Client: My target is a thioesterase domain-containing protein from Alphaproteobacteria: MVMLKTETSIPSWVPEGYRKLGWHAGFDVLIGPMYYKKDEDGNFKFITKILDKHLNANGVAHGGFSMTLTDIFFGTLAFVASGKKLTSTVSLNCNFVSPGLQDEIIECDAKVTRTTRSMVFIDGNLISKDKVIVSASGIWKILNQ

My starting design is an 85-residue minibinder: SKTKTIDVEITLDDDNTDLGFTVKSNGKIVSVYILSFNDDGTASLQLVIDGKIYPVIVKVTKSENPLSEEELAEKISKIVKALEQ

Predicted starting complex, target first:
């Protein structure tokens, strides 16, 4: 029996000013929902909650979920840093520093270290409060048209 | 790819104006990125379909109400159909 779900509202745990990331199709929908806010300085903040569907067999956030979340958040920063040009992931190195637990809120604390004509370099962490869940670095190629 | 001006008006809400969005249109994933809002009430967009970039200019209005995935997909499908002509 297939169960249908309809989810149209922003959950109460999402702080004021955050909007849902507009991923309506593809793999990112399976990972979501995810939320973002553009702060007063023009910087993007990203959050999500670790849900039941994100857990591995040990009951903690799956490493694949954490890596995919990192790729999505850092990739979005690369998109912004390139001047809203398409990018594709060249490399992403993730260290899974601490387990993410169900219901924890993950935030992205990342920085673009360099943007060249063809590449964006990003380093940062996914964190929950004081806990570093992922420590990561990556490179995105700016796609030409 | 030359930018194509398409005689279609799309409605956007705040949730999808900063970073763009992705919808399904005629069985294909279409990613929509907003490059700029122009002085004449149009926006310069990039649609990505099958890895190819289609720059377009369309009329844009902002909605006071959130748009459903179906509403967004409907508007984008009109643009995609025009590109296929």
């Amino acid at each position: 029996m297939v169960m249908l779900k309809t989810e149209t509202s922003i959950p109460s745990w999402v702080p004021e000013g955050y909007r849902k990331l507009g991923w309506h199709a593809g793999f990112d929908v399976l990972i979501g929902p995810m939320y973002y806010k553009k702060d007063e300085d023009g910087n993007f903040k990203f959050i999500t909650k670790i849900l039941d569907k994100h857990l591995n067999a040990n009951g903690v956030a799956h490493g694949g979920f954490s890596m995919t979340l990192t790729d999505i958040f850092f990739g979005t920063l690369a998109f912004v840093a390139s001047g809203k040009k398409l990018t594709s992931t060249v490399s992403l190195n993730c260290n899974f520093v601490s387990p993410g637990l169900q219901d924890e809120i993950i935030e992205c604390d990342a920085k673009v270290t360099r943007t060249t004509r063809s590449m964006v370099f990003i380093d940062g962490n996914l964190i929950s409060k004081d806990k570093v869940i992922v420590s990561a670095s990556g490179i995105w190629k700016i796609l030409n048209q | 790819s030359k930018t194509k001006t398409i005689d279609v008006e799309i409605t956007l809400d705040d949730d999808n104006t900063d970073l763009g969005f992705t919808v399904k249109s005629n069985g294909k994933i279409v990613s929509v990125y907003i490059l700029s809002f122009n002085d004449d009430g149009t926006a310069s967009l990039q649609l990505v379909i099958d890895g190819k970039i289609y720059p377009v200019i369309v009329k844009v209005t902002k909605s006071e109400n959130p748009l459903s995935e179906e509403e967004l997909a409907e508007k984008i499908s009109k643009i995609v159909k025009a590109l296929e002509q």

Where do they meet?

Consultant: The binder's first helix lies against target R19, Y36, F44 and T76. Its second strand pairs with the target loop at G22 and H24, later strands cover target F79, K84 and L86, and its second helix reaches target H24. All structures and outcomes here are computed, with no experimental confirmation. Each variant is compared with the template, the best design so far, and residues are the binder's unless marked as the target's.

Client: D15 forms a salt bridge with target R19, and I53, in strand 5, touches target L86 and Q145. Is D15A with I53K predicted to bind less well?

Consultant: No, comparable binding is expected, so the template stays. A15 loses the bridge and Q46 its hydrogen bond to target Q145. K53 keeps target L86 and bonds to the backbone of target N144, perhaps compensating.

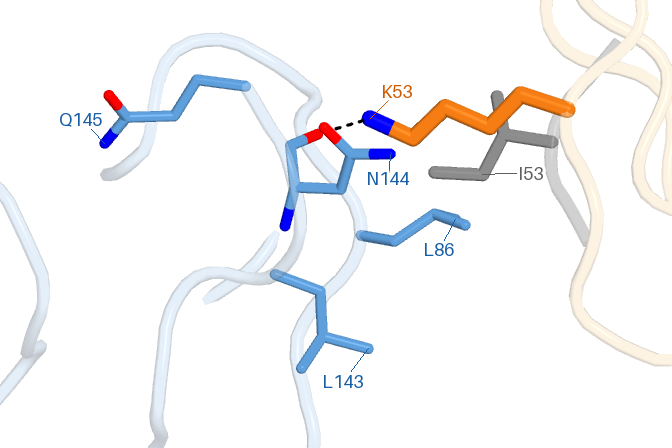
I53K near target L86, N144 and Q145, with the old side chain gray, the new orange and the target blue. Each close-up shows one of several predicted models, with close polar atoms joined by dashes; a bond that most other predictions lack is treated as absent in the text.

Client: Loop residue G20 grazes target G22. Does G20H undermine the template?

Consultant: Yes, predicted binding weakens, and no reliable pose emerges. The loop may need glycine's small size or backbone flexibility.

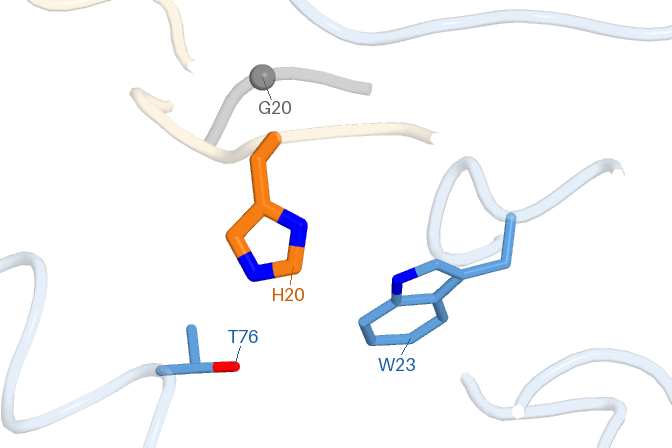
G20H with target W23 and T76.

Client: T22, in strand 2, pairs backbone to backbone with target G22 and H24. What would you anticipate from T22G?

Consultant: Essentially no change in predicted binding. Both hydrogen bonds persist, presumably because they need no side chain.

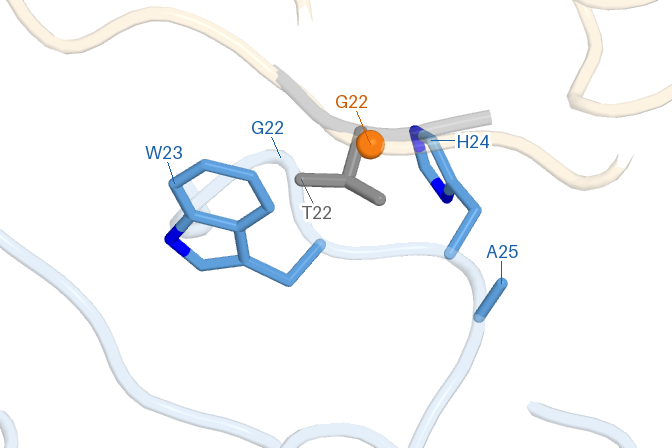
T22G beside target G22 through A25.

Client: L35, in strand 3, rests against target K84. Is the L35F variant expected to bind less well?

Consultant: No, similar binding is predicted. Phenylalanine meets the same lysine, so its extra bulk seems to add little.

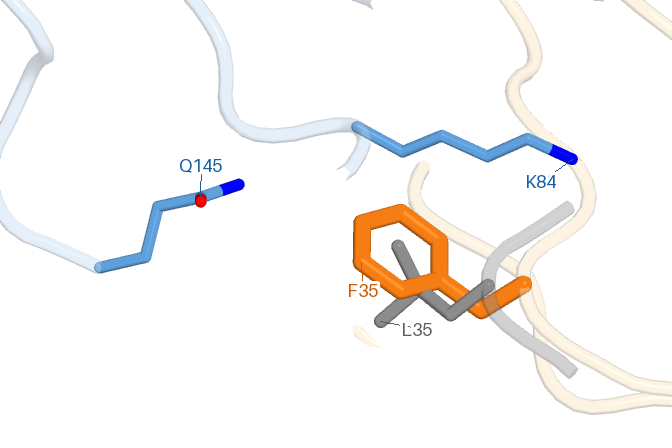
L35F with target K84 and Q145.

Client: Next door, the backbone of I34 hydrogen-bonds to target K84. Does I34Y set the design back?

Consultant: No, it keeps pace in the prediction. The binder shifts and Y34 only brushes that lysine, suggesting this particular bond is dispensable.

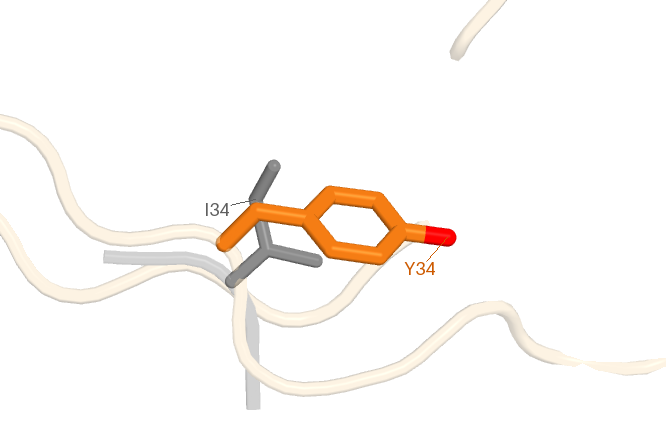
I34Y, with no target residue near enough to show.

Client: What would you expect from D15S, given the aspartate's salt bridge to target R19 and backbone bond to target Y36?

Consultant: About the same computed binding. Serine hardly reaches either, while T22 gains a bond to the backbone of target H24. The salt bridge looks optional.

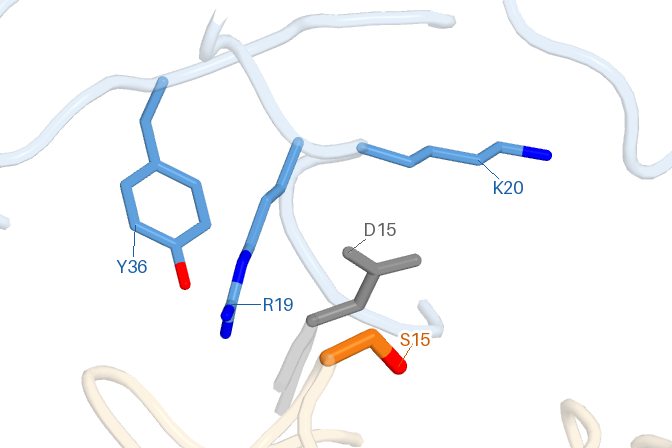
D15S near target R19, K20 and Y36.

Client: T17, in helix 1, skims target K84, and E69, in helix 2, lies against target H24. Would T17W with E69Y be expected to weaken binding?

Consultant: No, it is predicted to be comparable. W17 leans on target R19 and Y69 stays on target H24, but the added aromatic surface apparently brings no net benefit.

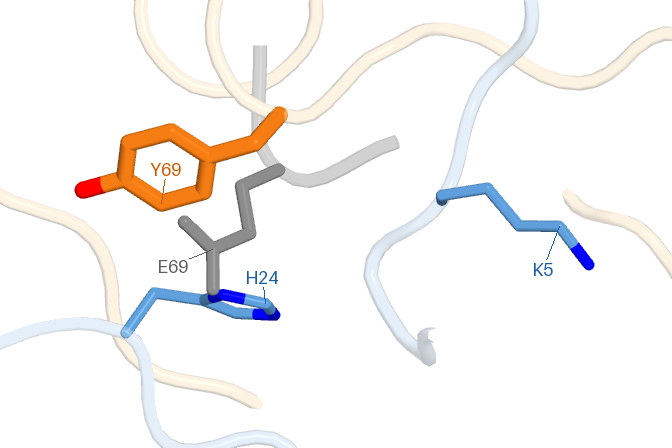
E69Y with target K5 and H24.

Client: Does D15E, lengthening the acid that pairs with target R19, undermine the template?

Consultant: No, modelled binding holds level. Glutamate keeps contact with that arginine and the backbone bond to target Y36, but no salt bridge, which again seems unnecessary.

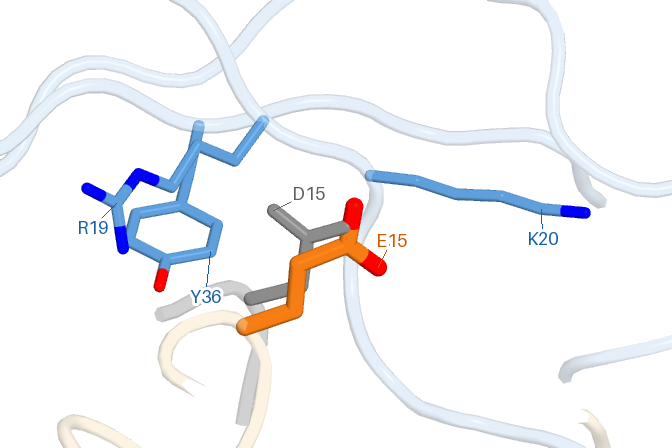
D15E near target R19, K20 and Y36.

Client: Q46, in strand 4, hydrogen-bonds to target Q145. What if Q46M comes with D15V, replacing the partner of target R19?

Consultant: An improvement is predicted, and this becomes the template. M46 settles against target L86, while V15 has no lasting contact. T22 gains a bond to the backbone of target H24, and D18 loses its backbone bond to target K84. Methionine plausibly suits the nonpolar leucine, but neither mutation appears alone, so the credit stays with the pair.

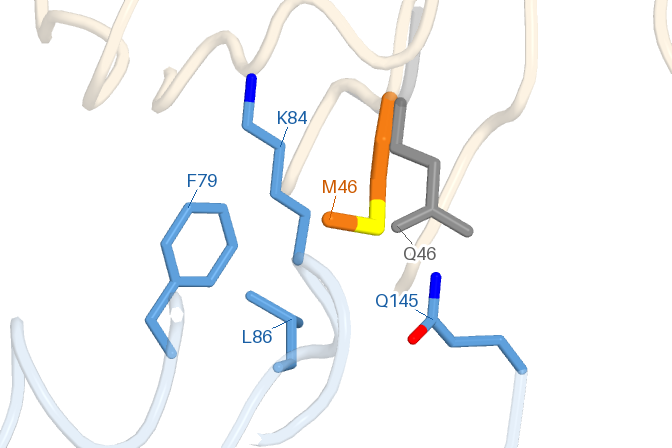
Q46M among target F79, K84, L86 and Q145.

Client: T17 still only skims target K84. Is the T17I variant predicted to bind less well than this new template?

Consultant: No, better binding is expected, and it is carried forward. The backbone of I17 bonds to target K84 and V15 now meets target Y36, though D18 leaves target F44. Since the new bond uses backbone, isoleucine may help by adjusting how helix 1 sits.

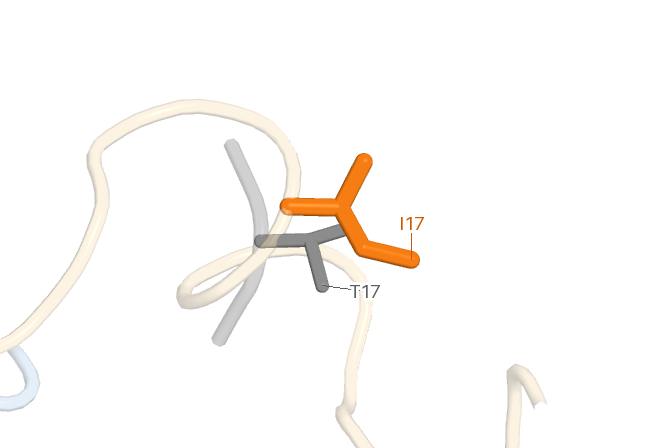
T17I, with no target residue within drawing range.

Client: D14, in helix 1, began against target R19 but now has no stable partner. Does D14E undermine the template?

Consultant: No, it is predicted to build on it, and joins the template. E14 just reaches target K38, and D18 regains target F44. A longer acid may better approach the lysine's positive charge, though so faint a contact leaves that uncertain.

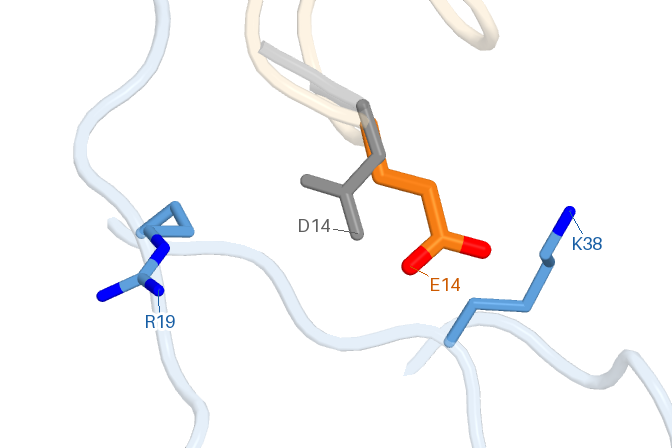
D14E with target R19 and K38.

Client: With E14 brushing target K38 and E69 against target H24, what do you anticipate from E14L plus E69G?

Consultant: A large predicted decline. L14 has no steady partner, G69 scarcely reaches target H24, and I17 loses its bond to target K84. V15 trades packing on target Y36 for a backbone bond, and P66 meets target T8. Removing either acid could be responsible.

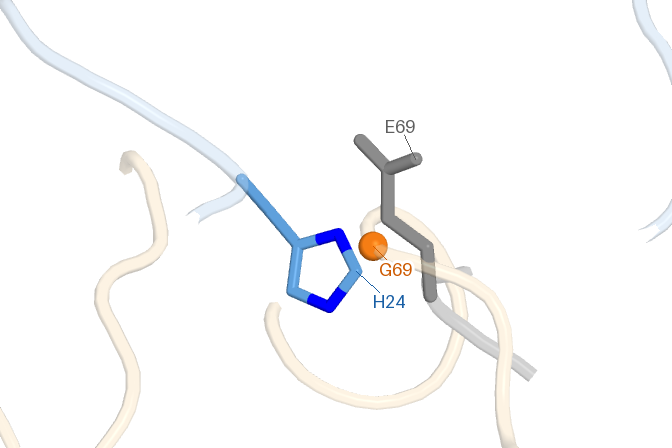
E69G beside target H24.

Client: V15 touches target R19 and Y36, while Y33, in strand 3, covers target F79 and L86. Would V15S with Y33F be expected to bind less well?

Consultant: No, comparable binding is predicted, so the template stands. Both keep their partners, and E14 picks up target R19. The ring at 33 probably matters more than its hydroxyl, and valine seems inessential at 15.

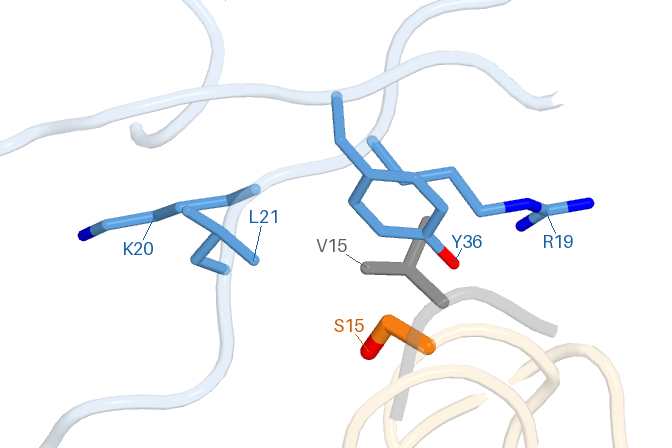
V15S near target R19, L21 and Y36.

Client: D18, in helix 1, now has a salt bridge to target K38, contact with target F44 and a backbone bond to target K84. Does D18G undermine the template?

Consultant: Yes, severely, according to the prediction, and there is no dependable pose to inspect. Glycine removes the charge and packing surface and may loosen the helix, any of which could contribute.

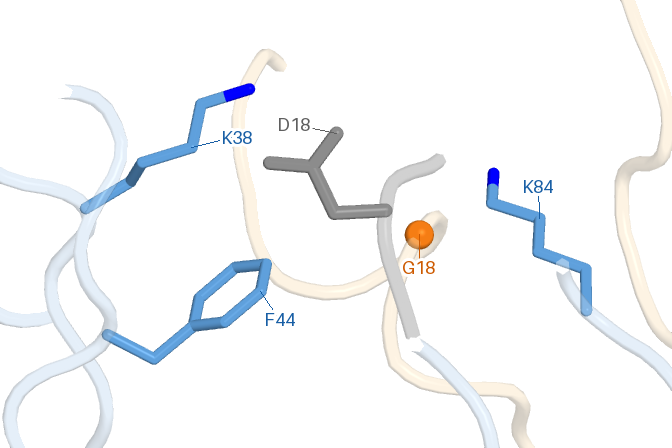
D18G overlaid on the template's pose, with target K38, F44 and K84.

Client: What would you expect from E69V alone, where glutamate lies against target H24?

Consultant: A steep fall in computed binding. Valine still touches the histidine, so the contacts don't explain it. Tyrosine was tolerated in an earlier paired variant, so reach or helix stability may matter more than charge.

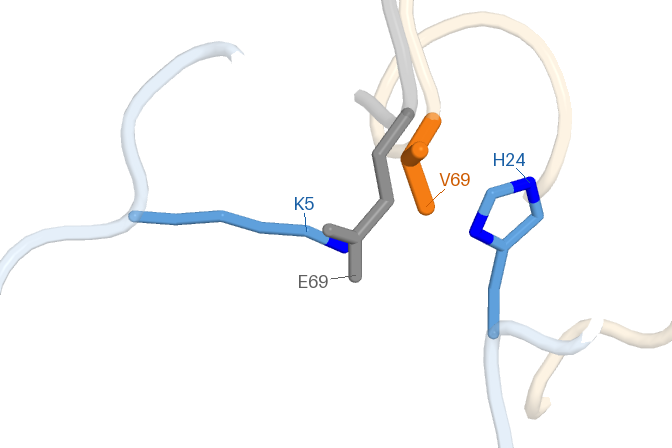
E69V with target K5 and H24.

Client: Loop residue E64 grazes target R19, and L72, in helix 2, grazes target H24. Is E64L with L72I expected to bind less well?

Consultant: Yes, much weaker binding is predicted. Neither replacement holds a target contact. Lost attraction to the arginine or a beta-branched residue in the helix might be the cause, but the two cannot be separated.

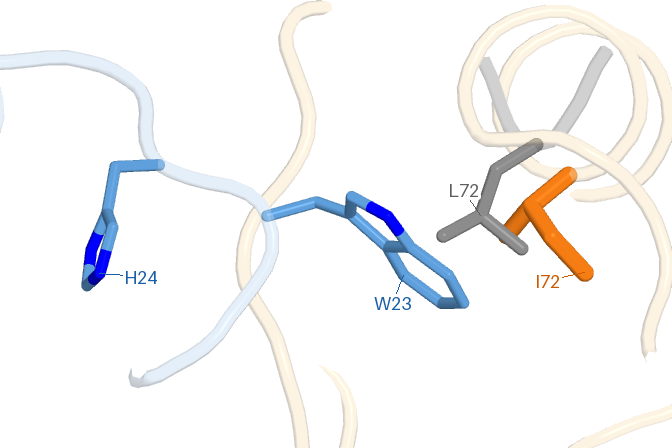
L72I near target W23 and H24.

Client: Which design comes out best overall?

Consultant: The one carrying D14E, D15V, T17I and Q46M, which has a confidently modelled interface and is predicted to bind far better than the start: SKTKTIDVEITLDEVNIDLGFTVKSNGKIVSVYILSFNDDGTASLMLVIDGKIYPVIVKVTKSENPLSEEELAEKISKIVKALEQ

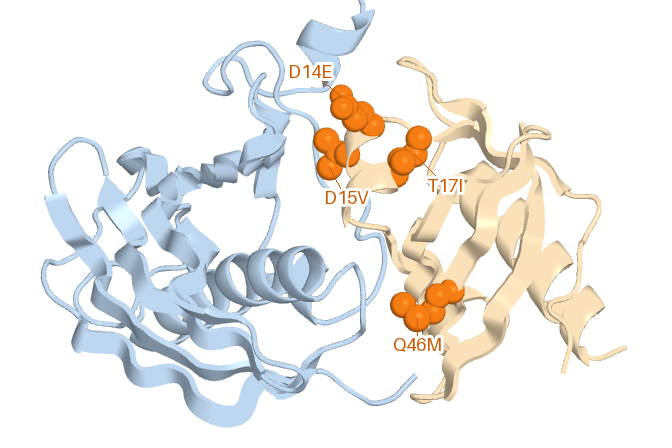
The final complex, with the target pale blue, the binder pale orange and the mutated side chains as orange spheres.

Client: So what does this target want from a binder?

Consultant: The predictions favor aspartate at 18 against target K38 and F44, supported by glutamate at 14 and isoleucine at 17. They favor nonpolar packing, with L19 on target Y36, F44 and T76, and an aromatic ring at 33 joining M46, V48 and I53 around target L86. Position 22 mainly supplies backbone pairing, and 15 accepts varied side chains.

They also favor keeping G20, E64, E69 and L72. Avoid histidine at 20, glycine at 18, valine at 69, and the pairs E14L with E69G and E64L with L72I. Even residues that hardly touch the target can matter to predicted binding.